Student: The target is the YbaK/aminoacyl-tRNA synthetase-associated domain-containing protein from Erysipelothrix: MKNQYGQQITDLLHELNIEYREDHHEPIFSVEVEIPELPGPQIKYLLVKPKKTEHEFYLILAHDEKHPDLKDLQAQLGTKRLTFPTSEEMSELIGVEFGSLTAASVIADKNHEITVIVDEAINRDDTIGIHPNDNSITYTIAFKDLERYLDHLGYTPRYIPLLDKE

The starting nanobody, numbered sequentially along its chain, is: EVQLLESGGGLVQPGGSLRLSCAASGRTKGLYQMAWFRQAPGKERELVSEILDEDDTDYADSVKGRFTISRDNSKNTLYLQMNSLKPEDTAVYYCNAIHYTRFGWDDYWGQGTLVTVSS

In silico complex, binder last:
């Protein structure tokens, strides 16, 4: 299903005067899909929630090669056991069905149910790839401009050291 | 793309045991959560057990204490040890895995393995 918030993401980048490099590529659904060389560090997004909760989600930003230790993260957050939301929960929360999650997707989180978690290992002076909820388009922006985007929408990221399960 | 292949199903008497295996192959980096589901004749598919890592498991109430899920990441293999089997455990058992990447996630399903518990 097509994501209805993709244009809103692009429009907000323009409103905030955030410069970006735009790259078009084949849709990416797994790490094993060959993609063009993209600039900067490769960051992935995980959406998790404490078991048996509603309206409480954590969007995790981590380097693509890291396997975050969710049990350790649970302990640092003080939550119940972390699990993955269903596709129905994802669709209701941020309007994605599969495969289109990015930090910019919080624009769809009308009830502010998402807490943004950034791995402390990420260099905040570097760039990050996001997309307008279309996994065939990557926008490369400064990480600090992502922080401006999130701040504008009322999100203050928590910076937490994530252990790597390897 | 990831392929999941179940094995270990069969015919067993009530009170017996079986061990199911699910071998994952292909692009297995990024596999996070794995699970066993089952579907009995005439019923909807239901979650049996799921595992995030060796310490983070969960079970349907109907199988707690009898079934044990485990995974060997060095072999990319998921297991389900089924003890004290009952006729109501008769079903096709499916392996499921969630695969997260930089640009999203996907889930994968095996073809299933039949478990029949009858005298």
């Amino acid at each position: 299903m097509k994501n209805q918030y993709g244009q809103q993401i692009t429009d907000l980048l323009h409103e905030l005067n955030i410069e970006y490099r735009e790259d078009h590529h084949e849709p990416i659904f797994s790490v094993e899909v060959e993609i063009p060389e993209l600039p900067g560090p490769q960051i992935k997004y995980l959406l998790v929630k404490p078991k048996k909760t509603e309206h409480e989600f954590y969007l995790i930003l981590a380097h693509d090669e890291k396997h975050p230790d969710l049990k350790d993260l649970q302990a640092q957050l003080g939550t119940k056991r972390l699990t993955f939301p269903t596709s129905e929960e994802m669709s209701e929360l941020i309007g994605v069905e599969f495969g289109s999650l990015t930090a910019a997707s919080v624009i769809a989180d009308k009830n502010h149910e998402i807490t943004v978690i950034v791995d402390e290992a990420i260099n905040r002076d570097d760039t990050i790839g996001i997309h307008p909820n279309d996994n065939s388009i990557t926008y490369t922006i400064a990480f600090k401009d992502l922080e401006r985007y999130l701040d504008h929408l009322g999100y203050t990221p928590r910076y937490i050291p994530l252990l790597d399960k390897e | 793309e990831v392929q999941l292949l179940e094995s270990g199903g069969g015919l067993v008497q009530p009170g017996g045991s079986l061990r199911l295996s699910c071998a994952a192959s292909g692009r297995t980096k990024g596999l996070y959560q794995m699970a066993w589901f089952r579907q009995a004749p005439g019923k909807e598919r239901e979650l049996v057990s799921e595992i995030l890592d060796e310490d983070d498991t969960d079970y349907a109430d109907s199988v707690k204490g009898r079934f044990t899920i485990s995974r060997d990441n060095s072999k990319n293999t998921l297991y389900l040890q089924m003890n004290s089997l009952k006729p109501e455990d008769t079903a096709v058992y499916y392996c499921n895995a969630i695969h997260y990447t930089r640009f999203g996630w996907d889930d994968y399903w095996g073809q299933g393995t039949l478990v029949t518990v009858s005298s």

Tutor: Every structure and binding effect here is a model's prediction, with nothing measured.

Student: What does G to W at position 104, in CDR3, do?

Tutor: The mutant holds level in silico, so the start remains the working design. Glycine only grazes target G99, while tryptophan lies against F29, F98 and G99. The added contact brings no evident gain.

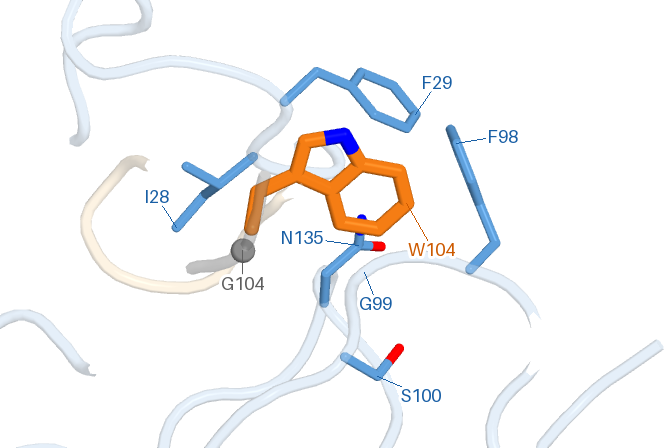
G to W at position 104 near target F29, F98 and G99, with the old side chain gray, the new one orange and target residues blue. Only one of the repeated predictions is pictured each time, with dashes for its possible hydrogen bonds; the text goes by what most predictions agree on, which may be fewer bonds.

Student: And D to W at position 55, in CDR2?

Tutor: No change is expected. Aspartate hardly reaches target K71, and tryptophan finds no lasting partner, suggesting a peripheral position.

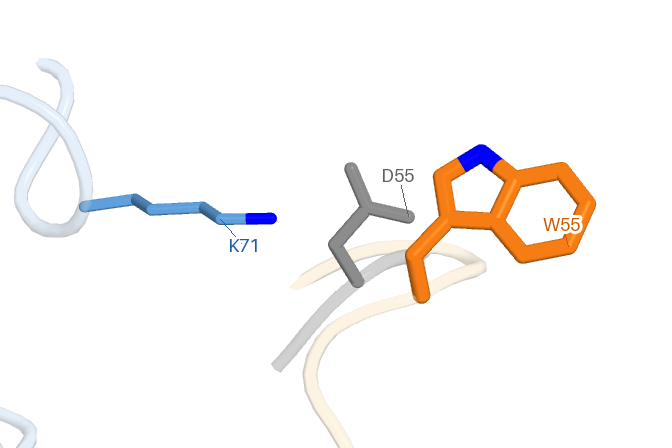
D to W at position 55, beside target K71.

Student: What about D to N at position 55?

Tutor: That underperforms in silico. The faint K71 contact gives way to a complex that cannot be modelled with confidence. Lost charge is a poor explanation, since tryptophan is also neutral, so the cause is unclear.

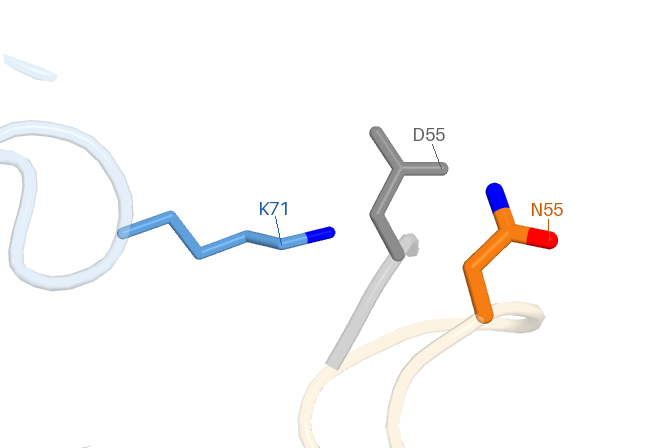
D to N at position 55, beside target K71.

Student: How does Y to R at position 32, in CDR1, fare?

Tutor: It is expected to make little difference. Tyrosine rests against target H67, P68 and F84. Arginine hydrogen-bonds to H67 and the P68 backbone and touches L70 and F84. Elsewhere, binder F103 gains target Y45 while binder W105 loses target F98, so the changes may cancel.

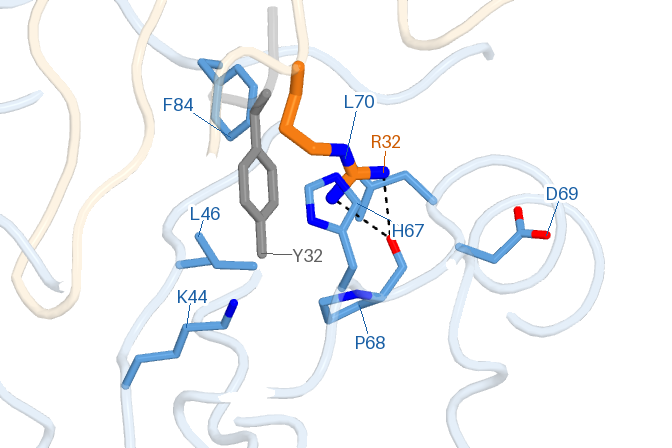
Y to R at position 32, near target H67, P68, L70 and F84.

Student: What happens with L to I at position 52, in CDR2?

Tutor: It outperforms in silico and becomes the working design. Leucine leans on target L70, whereas isoleucine only brushes L70 and R81 through F84. Its neighbors gain, though: binder D53 hydrogen-bonds to target H67, binder D55 pairs with target K165, and binder D56's backbone bonds to target R81. The branched side chain perhaps seats the loop better.

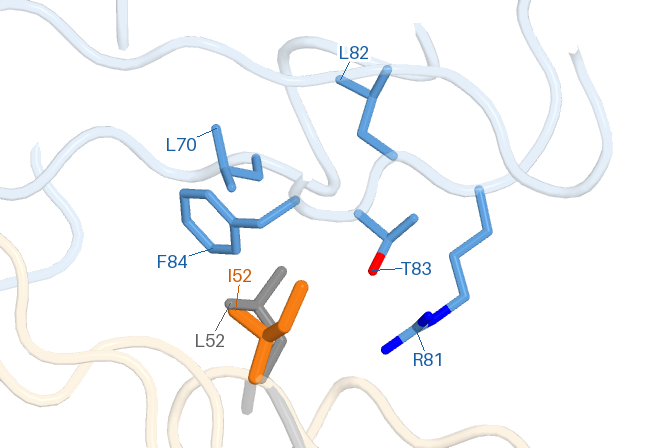
L to I at position 52, near target L70, R81 and F84.

Student: And T to R at position 101, in CDR3?

Tutor: In this working design, it is expected to hurt. Threonine sits against target F29, while arginine only skims V31 and K44, apparently giving up a contact without a firm replacement.

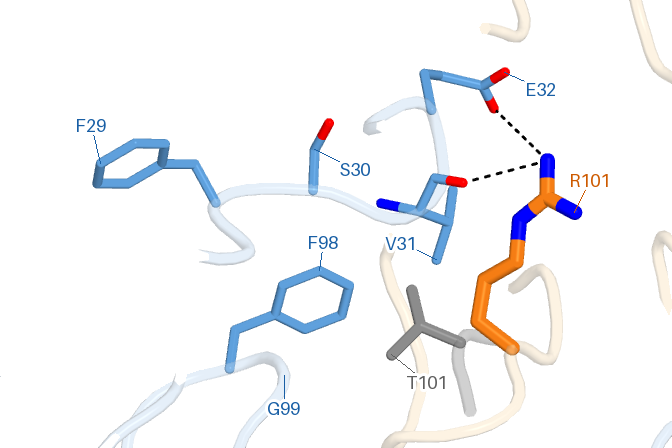
T to R at position 101, near target F29 and V31.

Student: What about combining D to L at position 56, I to L at position 98 and T to D at position 101?

Tutor: The mutant underperforms in silico, and the binder shifts. L56 still touches target K71 and R81 but loses the R81 salt bridge and backbone hydrogen bond. L98 loosens from target F84, and D101 trades target F29 for glancing contacts with V31 and L46. No single substitution can be blamed.

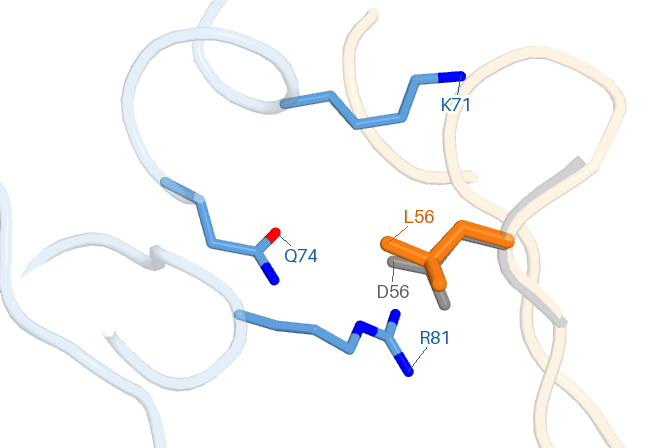
D to L at position 56, near target K71 and R81, with the old binder laid onto the new pose.

Student: And D to V at position 56 alone?

Tutor: It is expected to hurt. Valine still touches target R81 but loses the salt bridge, the backbone bond and the K71 contact, although binder E50 gains a salt bridge to target K51. With the leucine mutant, this suggests that these basic residues favor an acidic partner.

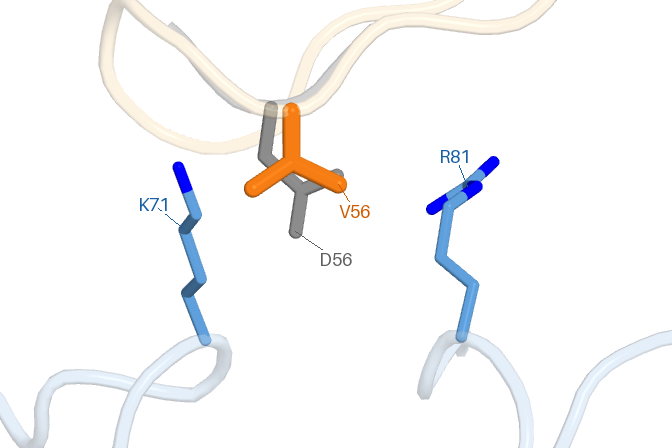
D to V at position 56, near target K71 and R81.

Student: What does W to R at position 105, in CDR3, do?

Tutor: This one outperforms in silico and is carried into the working design. Tryptophan lies against target P85, S87 and M90. Arginine keeps M90 and hydrogen-bonds to the P85 backbone, while binder D107 gains target F98. A long chain with a polar tip plausibly suits this mix of nonpolar surface and backbone carbonyl.

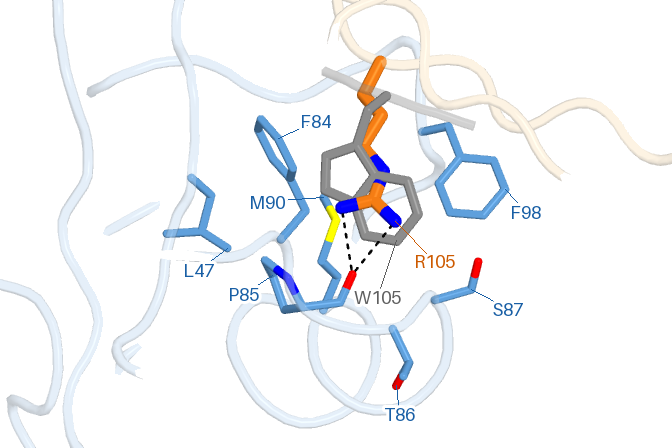
W to R at position 105, near target P85, S87, M90 and F98.

Student: How about Y to W at position 59, F to L at position 103 and D to V at position 107?

Tutor: Together they are expected to hurt. Position 59, in CDR2, loses its faint touch on target K51. L103 keeps target I28 and I35 but loses P36, and V107 gives up the hydrogen bond to target S87 and the F98 contact. The CDR3 losses look likelier causes, but neither is isolated.

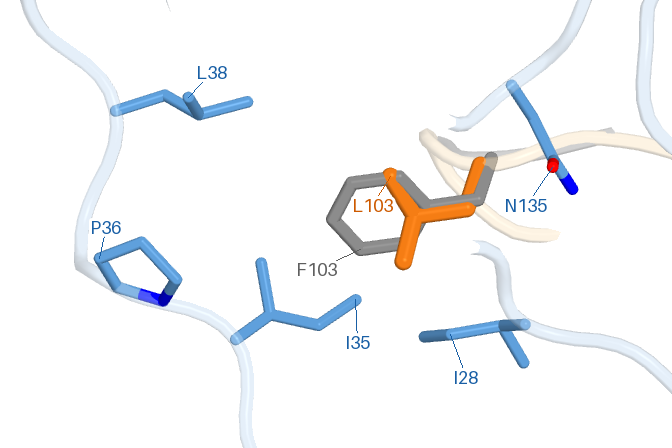
F to L at position 103, near target I28, I35 and P36.

Student: And I to W at position 52, D to Q at position 58 and R to H at position 102?

Tutor: That mutant underperforms by a wide margin in silico. W52 adds target L70 to the existing F84 contact. Q58 stays against target K51 and R81 but loses the K51 salt bridge. H102 hydrogen-bonds to target Q42 and D64 but lacks arginine's salt bridge to D64. Binder Q33 also loses its bond to target T83. Lost charge pairing may matter, as may tryptophan's bulk.

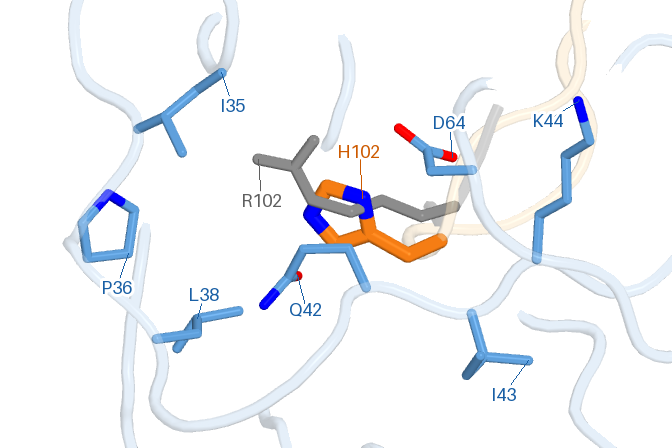
R to H at position 102, near target Q42, K44 and D64.

Student: What about R to H at position 27, in CDR1?

Tutor: The prediction is essentially unchanged. Histidine keeps target V31 but drops arginine's hydrogen bond to that backbone and its contact with target E32, so those seem dispensable.

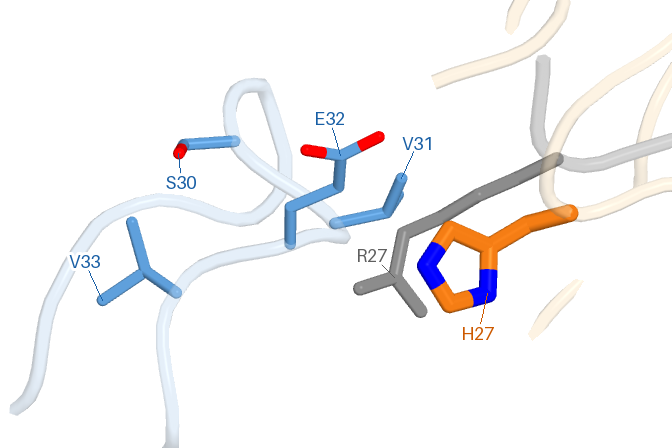
R to H at position 27, near target V31 and E32.

Student: And R to Q at position 105?

Tutor: It ties in silico, and arginine stays. Glutamine leaves target P85 and M90 for L46, L47 and F84, hydrogen-bonding to the L47 backbone, which binder Y100 releases. Its own backbone bonds to target G99. A polar side chain able to reach backbone may matter more here than charge.

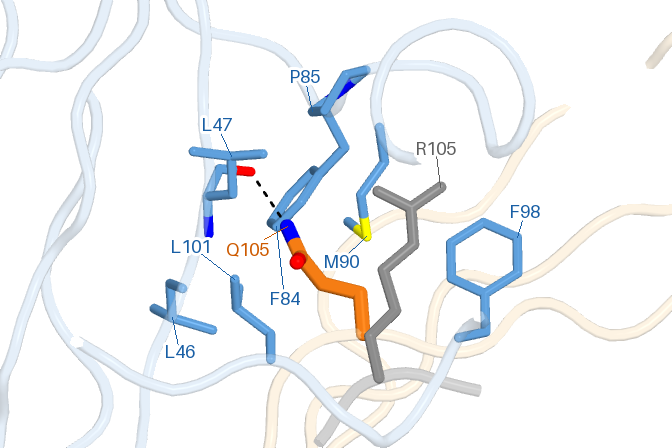
R to Q at position 105, near target L47, F84, P85 and M90.

Student: What does Y to S at position 100, in CDR3, do?

Tutor: It is expected neither to help nor to hurt. Tyrosine covers target Y45, L46 and F84 and bonds to the L47 backbone, while serine only grazes K44, Y45 and L46. The contacts don't explain why this costs so little.

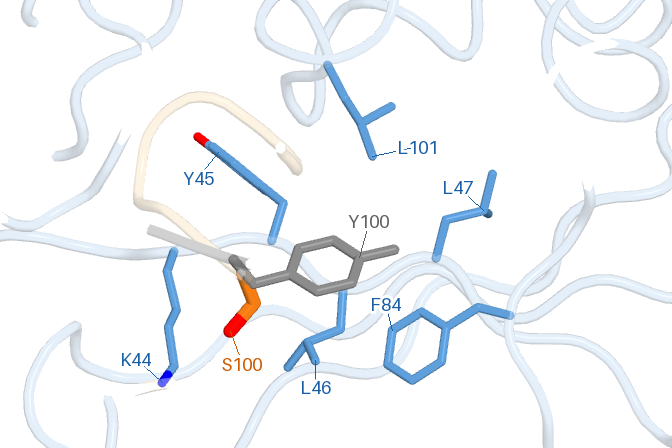
Y to S at position 100, near target Y45, L46, L47 and F84.

Student: How about Y to E at position 32, T to R at position 101 and G to V at position 104?

Tutor: The combination outperforms in silico and becomes the working design. Binder E32 gives up target L46, H67, P68 and L70, keeps F84 and forms a salt bridge with K44. R101 replaces threonine's faint contacts with a salt bridge to target D64 and a hydrogen bond to the V31 backbone. V104, where glycine only grazed target G99, nestles against I28, S30, V31 and G99. Binder R102 and F103 gain backbone bonds to target Y45 and L101, respectively, though CDR2 loses the bonds gained with I52. Since R101 underperforms alone in an earlier design, its value may depend on its neighbors; no substitution earns sole credit.

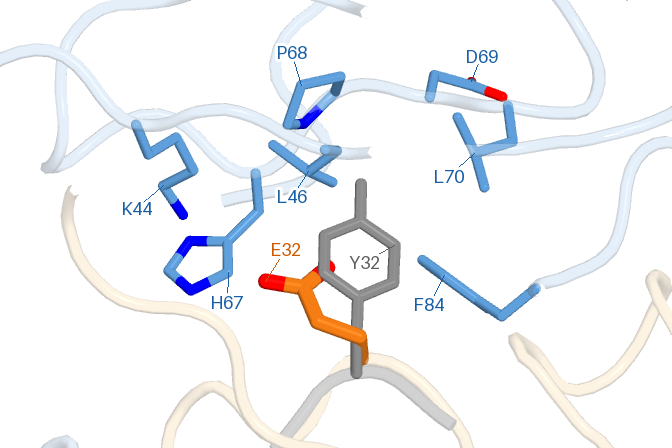
Y to E at position 32, near target K44, H67 and F84.

Student: Which design is best overall?

Tutor: That mutant, carrying E32, I52, R101, V104 and R105. It far outperforms the start in silico, with a confidently predicted interface: EVQLLESGGGLVQPGGSLRLSCAASGRTKGLEQMAWFRQAPGKERELVSEIIDEDDTDYADSVKGRFTISRDNSKNTLYLQMNSLKPEDTAVYYCNAIHYRRFVRDDYWGQGTLVTVSS

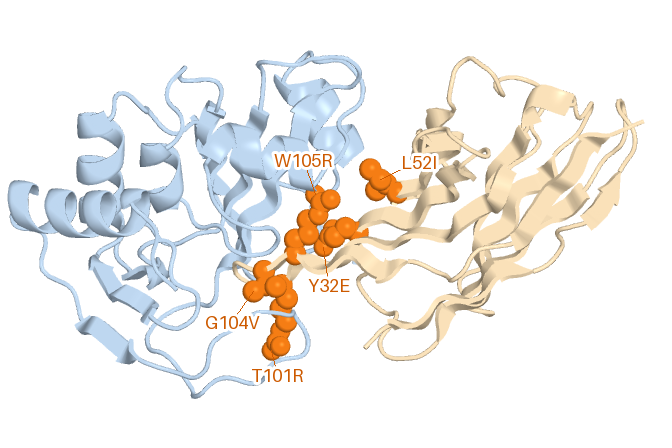
The final complex, with the target pale blue, the binder pale orange and side chains that differ from the start as orange spheres.

Student: What does this target want from a binder?

Tutor: The predictions favor complementary charges around nonpolar contacts. In CDR2, that means acidic residues at 56 and 58 facing target R81 and K51, and isoleucine at 52 beside target F84, which binder I98 also touches. In CDR3, they favor arginine at 102 near target Q42 and D64, phenylalanine at 103 against target I28 and Y45, and arginine or glutamine at 105 bonding to target backbone. Binder E32, R101 and V104 are favored as a set, and support for 58, 98, 102 and 103 also comes only from combined substitutions.

They disfavor nonpolar side chains at 56, asparagine at 55 and arginine at 101 on its own. Positions 27 and 100 look tolerant, and tryptophan's extra bulk at 55 or 104 brings no predicted gain.